The target is a type II toxin-antitoxin system RelE/ParE family toxin from Nostoc sp.

Target sequence: MNTQYLTSFLKDIKALKSTPHFESIKVLAFEEIPNTLSFTEITNIKKLKGYDNAYRIKIGNYRIGIIFDGETIIF

Starting nanobody, numbered sequentially along the chain: QVQLQESGGGLVQPGGSLRLSCAASGTILRKRINGWYRQAPGKERELVASIFPEGIPGYAESVEGRFTISRDNVKNTLYLQMNSLKPEDTAMYYCRDIKTRSWGQGTQVTVSS

In silico complex, binder last:
């Protein structure tokens, strides 16, 4: 899957460096999702209410917001 | 049917500014996630800036601090204010209603001395 990362996500993940979830979130965003073959294969994902192309991915107690524009997953 | 009309591109010197406009019809921009994309020659199209219905913006790292996305809900128009332009910003710029996968014709921005 094509991925792109916005500054708000990059700042948020930098702020999590000292937390136990940092590595799990980093691996999901920069390794697991990019290596996924299609959007339908992403697990622990739900569409956000009130938005047509916004979703969240649950990892532990964290929720990662994404936009899917039909081709690219945008963090 | 959704129609998007980009305007405001042109030739500008490095360090200069331009404001792009996207007039939309057939859709209500404030109800959707909107975005500006760009495509440089030989490269894939990339998202430059996004804006949520609530007005929360997002930016690519390459333009953060220099570009500002905004929306005029009365005119149903999306804007991109581009400051401190660099030659690397040279591209065709497109606005998009992300839900309907609609693309405008694009407006060319060229940053060259």
């Amino acid at each position: 899957m094509n991925t792109q990362y916005l500054t708000s996500f990059l700042k948020d993940i930098k702020a999590l460096k000292s937390t136990p979830h940092f590595e799990s979130i980093k691996v999901l965003a920069f390794e697991e999702i990019p290596n996924t073959l299609s959007f339908t294969e992403i697990t622990n994902i739900k569409k956000l209410k009130g938005y047509d192309n916004a979703y969240r991915i649950k990892i532990g107690n964290y929720r990662i917001g994404i936009i899917f524009d039909g081709e690219t997953i945008i963090f | 049917q959704v129609q998007l009309q980009e305007s405001g591109g042109g030739l500008v010197q490095p360090g200069g500014s331009l404001r792009l406009s996207c007039a939309a019809s057939g859709t209500i921009l404030r109800k959707r996630i909107n975005g500006w994309y760009r495509q440089a020659p030989g490269k894939e199209r990339e998202l430059v800036a996004s804006i949520f219905p609530e007005g929360i913006p997002g930016y690519a790292e390459s333009v953060e601090g220099r570009f500002t996305i905004s929306r005029d809900n009365v005119k149903n128009t999306l804007y991109l204010q581009m400051n401190s332009l660099k030659p690397e910003d040279t591209a065709m710029y497109y606005c998009r209603d992300i839900k309907t996968r609609s693309w405008g014709q694009g407006t060319q921005v060229t940053v060259s001395s």

All structures and binding effects here are computed predictions that await experimental testing.

Problem: Classify the effect of P53T, in the binder's CDR2, on affinity: enhancing, neutral, or detrimental?

Solution: Strongly detrimental, by prediction. Pro53 rests against target Tyr51, whereas the mutant has no reliably modelled binding position. Proline's rigid ring may both shape the loop and suit the aromatic surface. The starting nanobody remains the reference, the best design so far, on which each mutant is built.

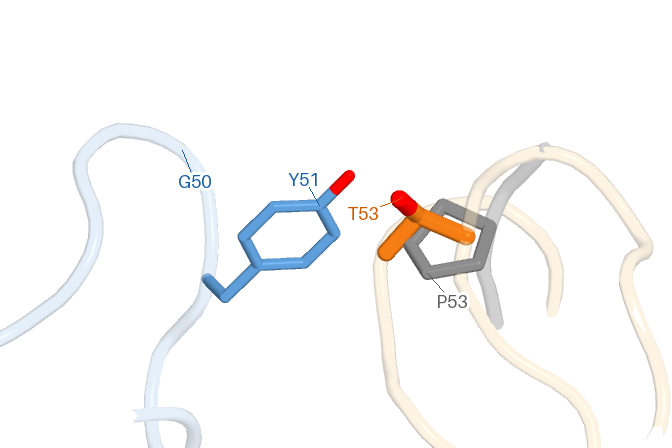
P53T overlaid on the reference pose near target Gly50 and Tyr51, with the old side chain gray, the new one orange and target residues blue. Each close-up shows one of several predicted models, with close polar atoms joined by dashes; the discussion ignores those that don't recur across predictions.

Problem: Evaluate Y59F in CDR2: better binder, worse binder, or equivalent?

Solution: Predicted to be about equivalent. Either residue forms a backbone-to-backbone hydrogen bond with target Thr7, which needs no side-chain hydroxyl. Tyr59 stays.

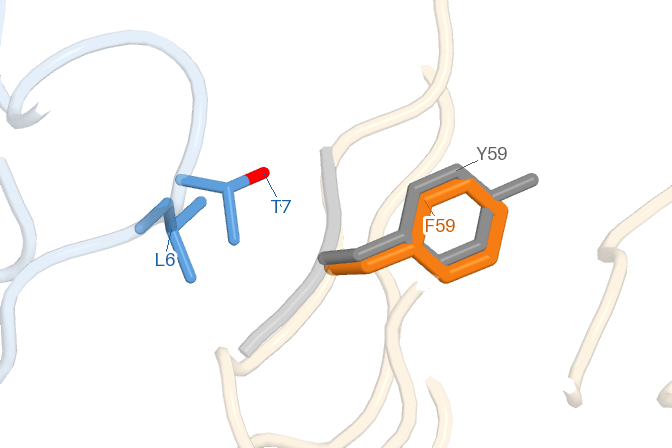
Y59F beside target Leu6 and Thr7.

Problem: If the CDR3 mutant I98E were made, would it lose grip on the target?

Solution: Yes, its predicted grip would loosen greatly. Ile98 lies against target Asn53, Ile67 and Asp69, and its backbone hydrogen-bonds to Asn53. The mutant cannot be placed with confidence, perhaps because glutamate trades nonpolar packing for a negative charge near Asp69.

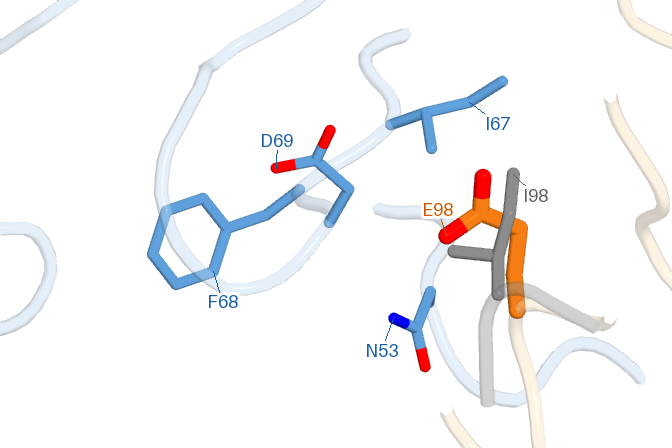
I98E overlaid on the reference pose, with target Asn53, Ile67, Phe68 and Asp69.

Problem: Classify Y59D in CDR2 with K99R and R101Y in CDR3: enhancing, neutral, or detrimental?

Solution: Predicted to be severely detrimental. In the reference, Tyr59 bonds to the backbone of target Thr7, Lys99 forms a salt bridge with target Asp52, and Arg101 has no lasting contact. The mutant yields no dependable complex, and no single substitution can be blamed.

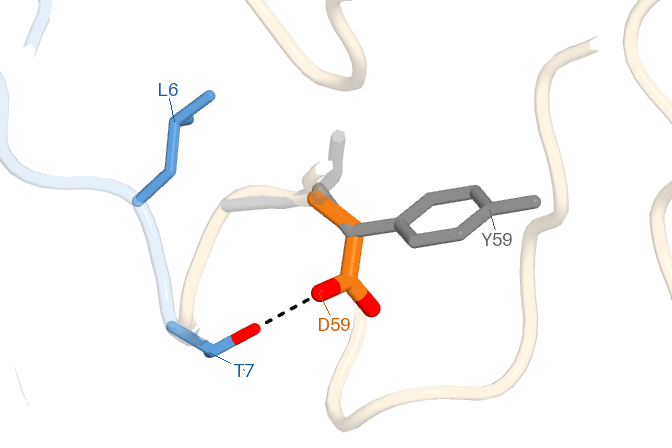
Y59D beside target Leu6 and Thr7.

Problem: Evaluate R101Q in CDR3: better binder, worse binder, or equivalent?

Solution: A better binder, as modelled. Neither the charged arginine nor the neutral glutamine steadily engages the target here. Binder Tyr59 gains a further backbone hydrogen bond to target Thr7, so the benefit may be indirect. This mutant becomes the reference.

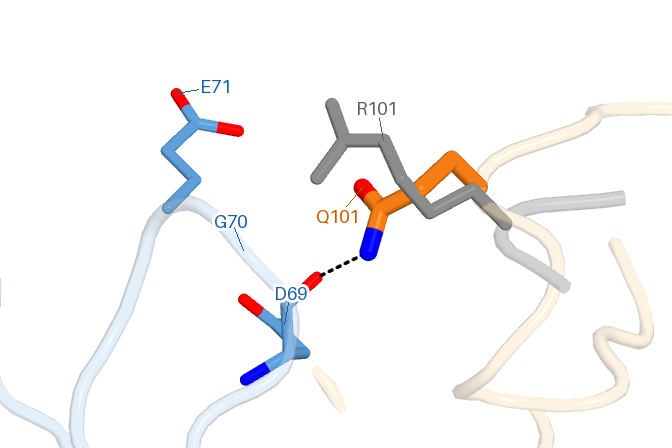
R101Q near target Asp69, Gly70 and Glu71.

Problem: If the CDR2 mutant F52Y were made, would it lose grip?

Solution: Yes, a much looser grip is expected. Phe52 nestles against target Tyr51 and Ile67, while the mutant's placement is uncertain. With these neighbouring binder residues, the added hydroxyl may be hard to accommodate.

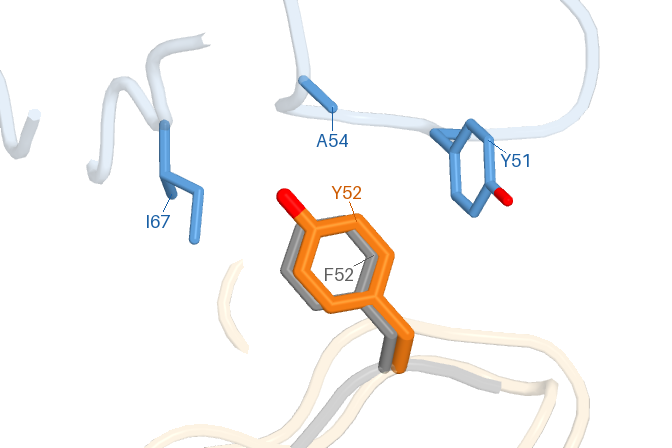
F52Y with target Tyr51, Ala54 and Ile67.

Problem: Classify E54P in CDR2: enhancing, neutral, or detrimental?

Solution: Highly detrimental to predicted affinity. Glu54 both hydrogen-bonds to and leans on target Tyr51, and no convincing complex emerges for the mutant. Proline has no polar side-chain group and may also distort the loop.

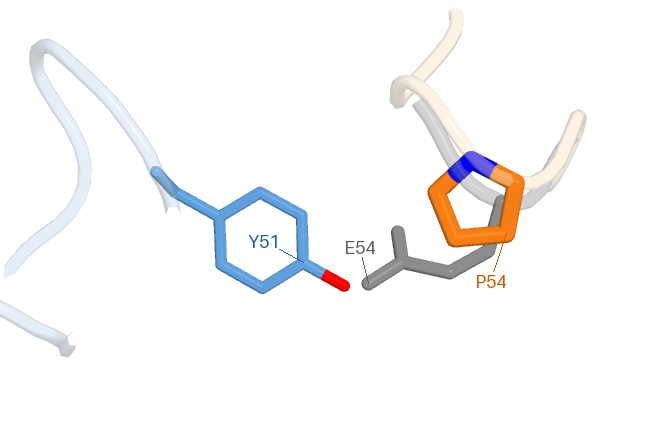
E54P beside target Tyr51.

Problem: Evaluate S50Y in CDR2: better binder, worse binder, or equivalent?

Solution: A worse binder, by prediction. Ser50 only grazes target Leu6 and Ile67, whereas tyrosine packs against them, and binder Phe52 now reaches target Ala54. However, binder Ile33 loses target Tyr51 and Ile67, and binder Glu61 trades packing against target Thr7 for a backbone hydrogen bond. The bulky ring may fill space at Ile33's expense.

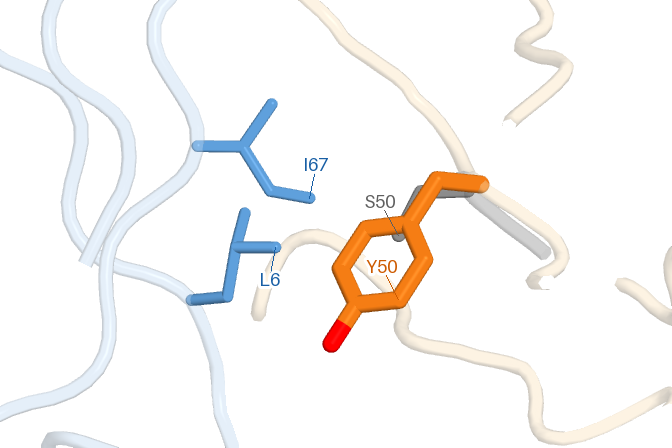
S50Y with target Leu6 and Ile67.

Problem: If G58S and Y59F in CDR2 were combined with I98L in CDR3, would the binder lose grip?

Solution: No, its computed grip stays about the same. Ser58, like glycine, brushes target Leu6, and also skims target Ser8. Phe59 keeps the backbone bonding to target Thr7. Leu98 retains target Asn53, adds a backbone hydrogen bond to it, and meets Ile67 instead of Asp69. The combination is not carried forward.

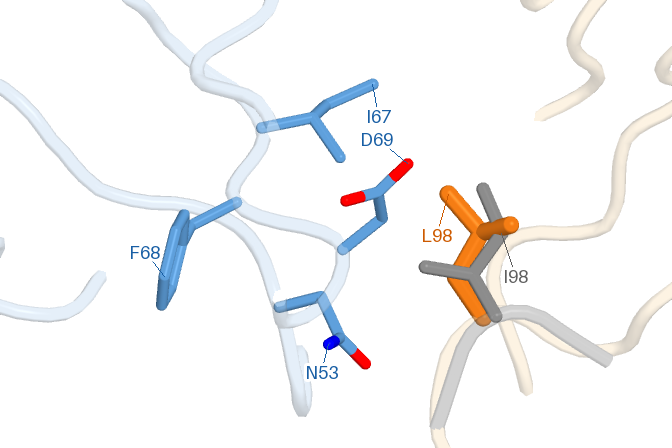
I98L with target Asn53, Ile67, Phe68 and Asp69.

Problem: Classify E54Y, G58Y and Y59F together in CDR2: enhancing, neutral, or detrimental?

Solution: Sharply detrimental, as computed. The mutant has no trustworthy bound arrangement. Since Y59F was tolerated earlier, likelier causes are losing Glu54's hydrogen bond to target Tyr51 or replacing tiny Gly58 with a ring beside target Leu6.

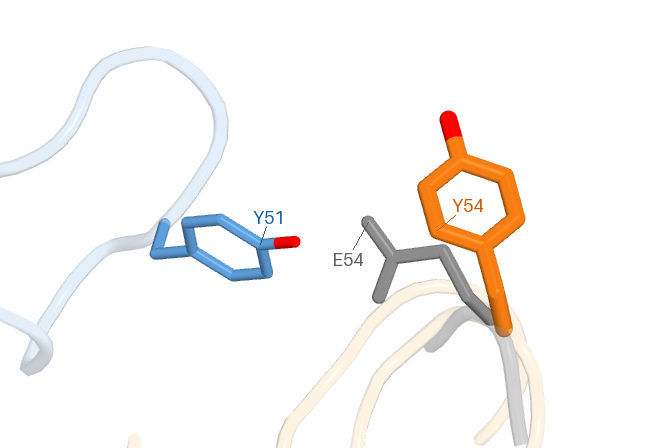
E54Y overlaid on the reference pose beside target Tyr51.

Problem: Evaluate R32V in CDR1: better binder, worse binder, or equivalent?

Solution: Predicted to bind worse. In this reference, Arg32 forms a salt bridge with target Asp52. Short, uncharged valine makes no persistent contact, so the lost charge pairing may contribute.

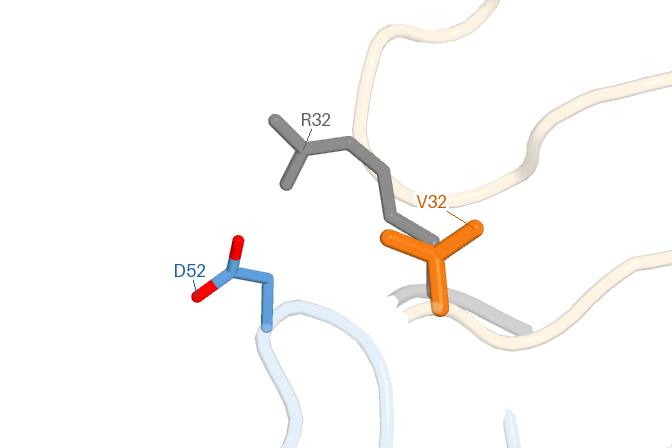
R32V near target Asp52.

Problem: If the CDR2 mutant S50P were made, would it lose grip?

Solution: No, its modelled grip is roughly unchanged. Proline turns serine's glancing contact with target Leu6 and Ile67 into nonpolar packing, while binder Glu61 exchanges packing against target Thr7 for a backbone hydrogen bond. These shifts bring no clear gain, so Ser50 stays.

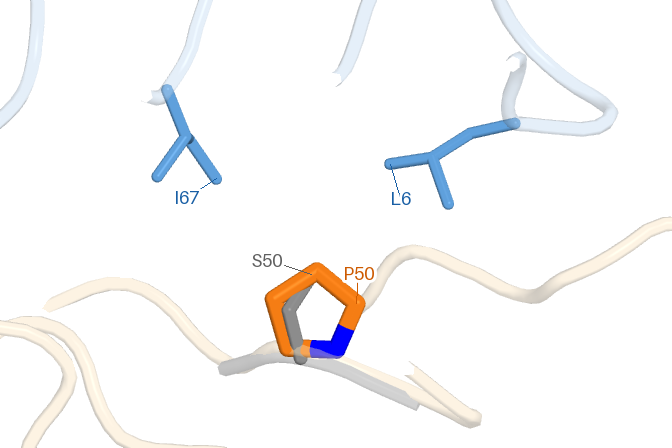
S50P with target Leu6 and Ile67.

Problem: Classify Y59F alone, now on the R101Q reference: enhancing, neutral, or detrimental?

Solution: Essentially neutral, by prediction. Phe59 preserves the backbone-to-backbone bond with target Thr7 but loses the additional hydrogen bond to it. That suggests the extra bond does not by itself explain the benefit of R101Q. The reference stands.

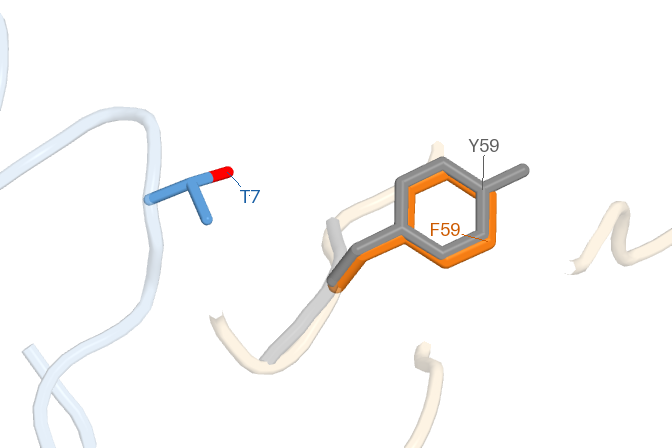
Y59F beside target Thr7.

Problem: Evaluate I98L alone in CDR3: better binder, worse binder, or equivalent?

Solution: Predicted to bind better. Leucine keeps isoleucine's packing against target Asn53 and Asp69 and adds a backbone hydrogen bond to Asn53, which binder Ile33 now also contacts. Branching farther from the backbone may let the loop settle more snugly, a benefit perhaps masked earlier by G58S and Y59F. I98L joins R101Q in the reference.

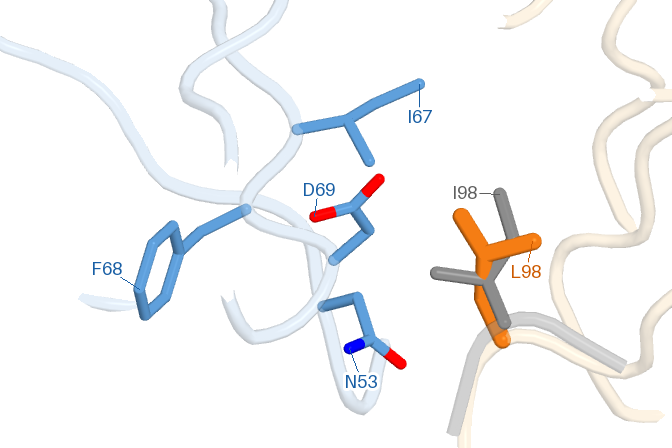
I98L among target Asn53, Ile67, Phe68 and Asp69.

Problem: If R32S in CDR1 were combined with S50P and F52Y in CDR2, would the binder lose grip?

Solution: No, its predicted grip would tighten. Pro50 fits against target Leu6 and Ile67, and Tyr52 keeps phenylalanine's contacts with target Tyr51 and Ile67. Yet Ser32 gives up the salt bridge to target Asp52, and Leu98 loses its hydrogen bond to target Asn53, so contacts do not fully explain the gain. On the previous reference, S50P was neutral and F52Y very harmful, suggesting that their effects depend on their neighbours. All three substitutions enter the reference.

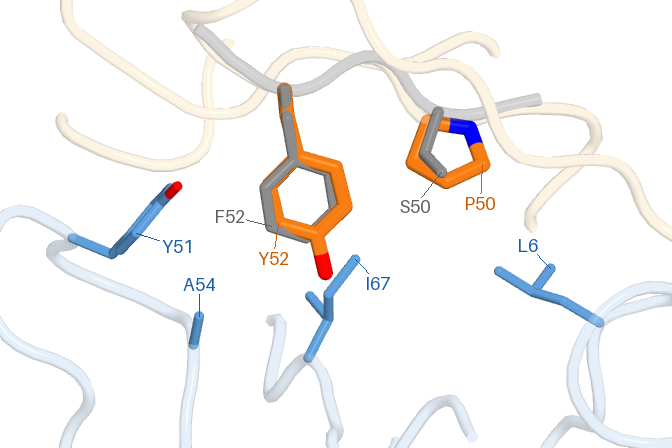
F52Y and S50P with target Leu6, Tyr51, Ala54 and Ile67.

Problem: Classify Y52I in CDR2: enhancing, neutral, or detrimental?

Solution: Detrimental to computed affinity. Tyr52 covers target Tyr51 and Ile67, whereas isoleucine scarcely reaches Tyr51. This patch seems to need the reach and flat face of an aromatic ring.

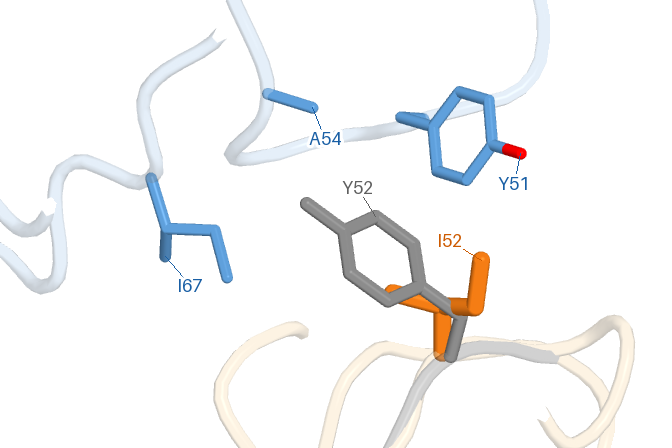
Y52I with target Tyr51, Ala54 and Ile67.

Problem: Evaluate R30S in CDR1: better binder, worse binder, or equivalent?

Solution: About equivalent, as modelled. Neither residue holds a contact with the target, which probably explains why removing the charge matters little. Arg30 stays.

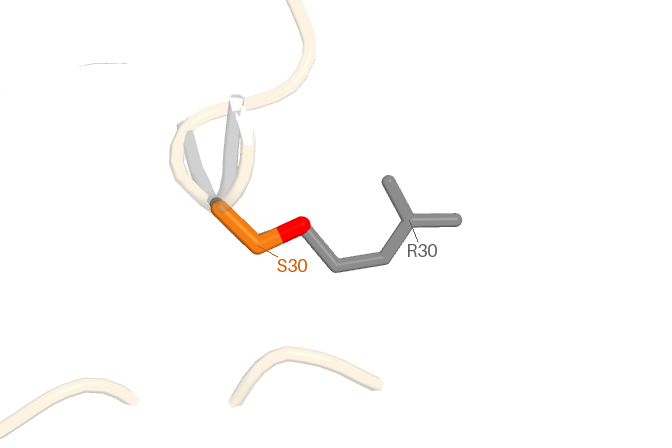
R30S, with no target residue close enough to draw.

Problem: If E54D in CDR2 were combined with L98I and Q101K in CDR3, would the binder lose grip?

Solution: Yes, its expected grip would loosen greatly. The shorter Asp54 loses the hydrogen bond to target Tyr51 and hardly meets it. Lys101 loses the hydrogen bond that Gln101 makes in this reference to the backbone of target Asp69. Ile98 keeps target Asn53 and Asp69 and adds Ile67, but reverses a favorable substitution. Any of these may contribute.

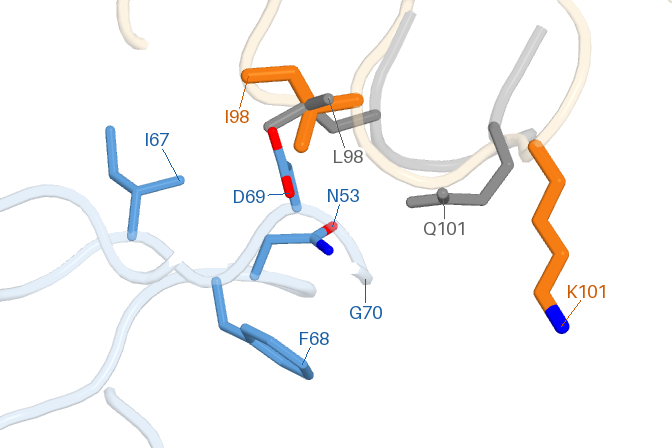
L98I and Q101K with target Asn53, Ile67, Phe68, Asp69 and Gly70.

The best design overall carries R32S, S50P, F52Y, I98L and R101Q. It has a confidently modelled interface and is predicted to bind far better than the starting nanobody.

Final sequence: QVQLQESGGGLVQPGGSLRLSCAASGTILRKSINGWYRQAPGKERELVAPIYPEGIPGYAESVEGRFTISRDNVKNTLYLQMNSLKPEDTAMYYCRDLKTQSWGQGTQVTVSS

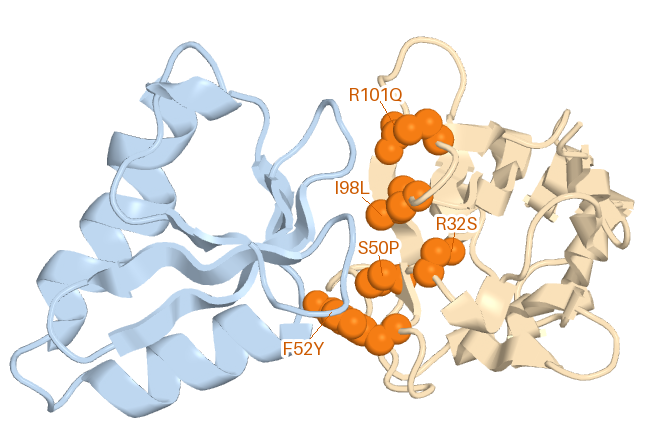
The whole final complex, with the target pale blue, the binder pale orange and side chains that differ from the start as orange spheres.

The predictions favor a binder that covers target Leu6, Tyr51 and Ile67 with Ile33, a compact residue at 50, an aromatic ring at 52, Pro53 and the long, hydrogen-bonding Glu54. Tyrosine at 52 is supported only alongside Ser32, Pro50 and Leu98. Near target Asn53 and Asp69, they favor nonpolar leucine at 98 and neutral glutamine at 101, with binder Tyr37 and Arg96 also bonding to Asp69 and Lys99 resting against target Asp52. Binder position 59 holds target Thr7 through its backbone and accepts tyrosine or phenylalanine. Framework Leu47, Glu61 and Glu64, never varied, engage target Gln4, Thr7 and Lys11 respectively.

The predictions disfavor a bulky ring at binder position 50, isoleucine at 52, threonine at 53, replacing Glu54, a negative charge at 98, and valine at 32 as a lone substitution.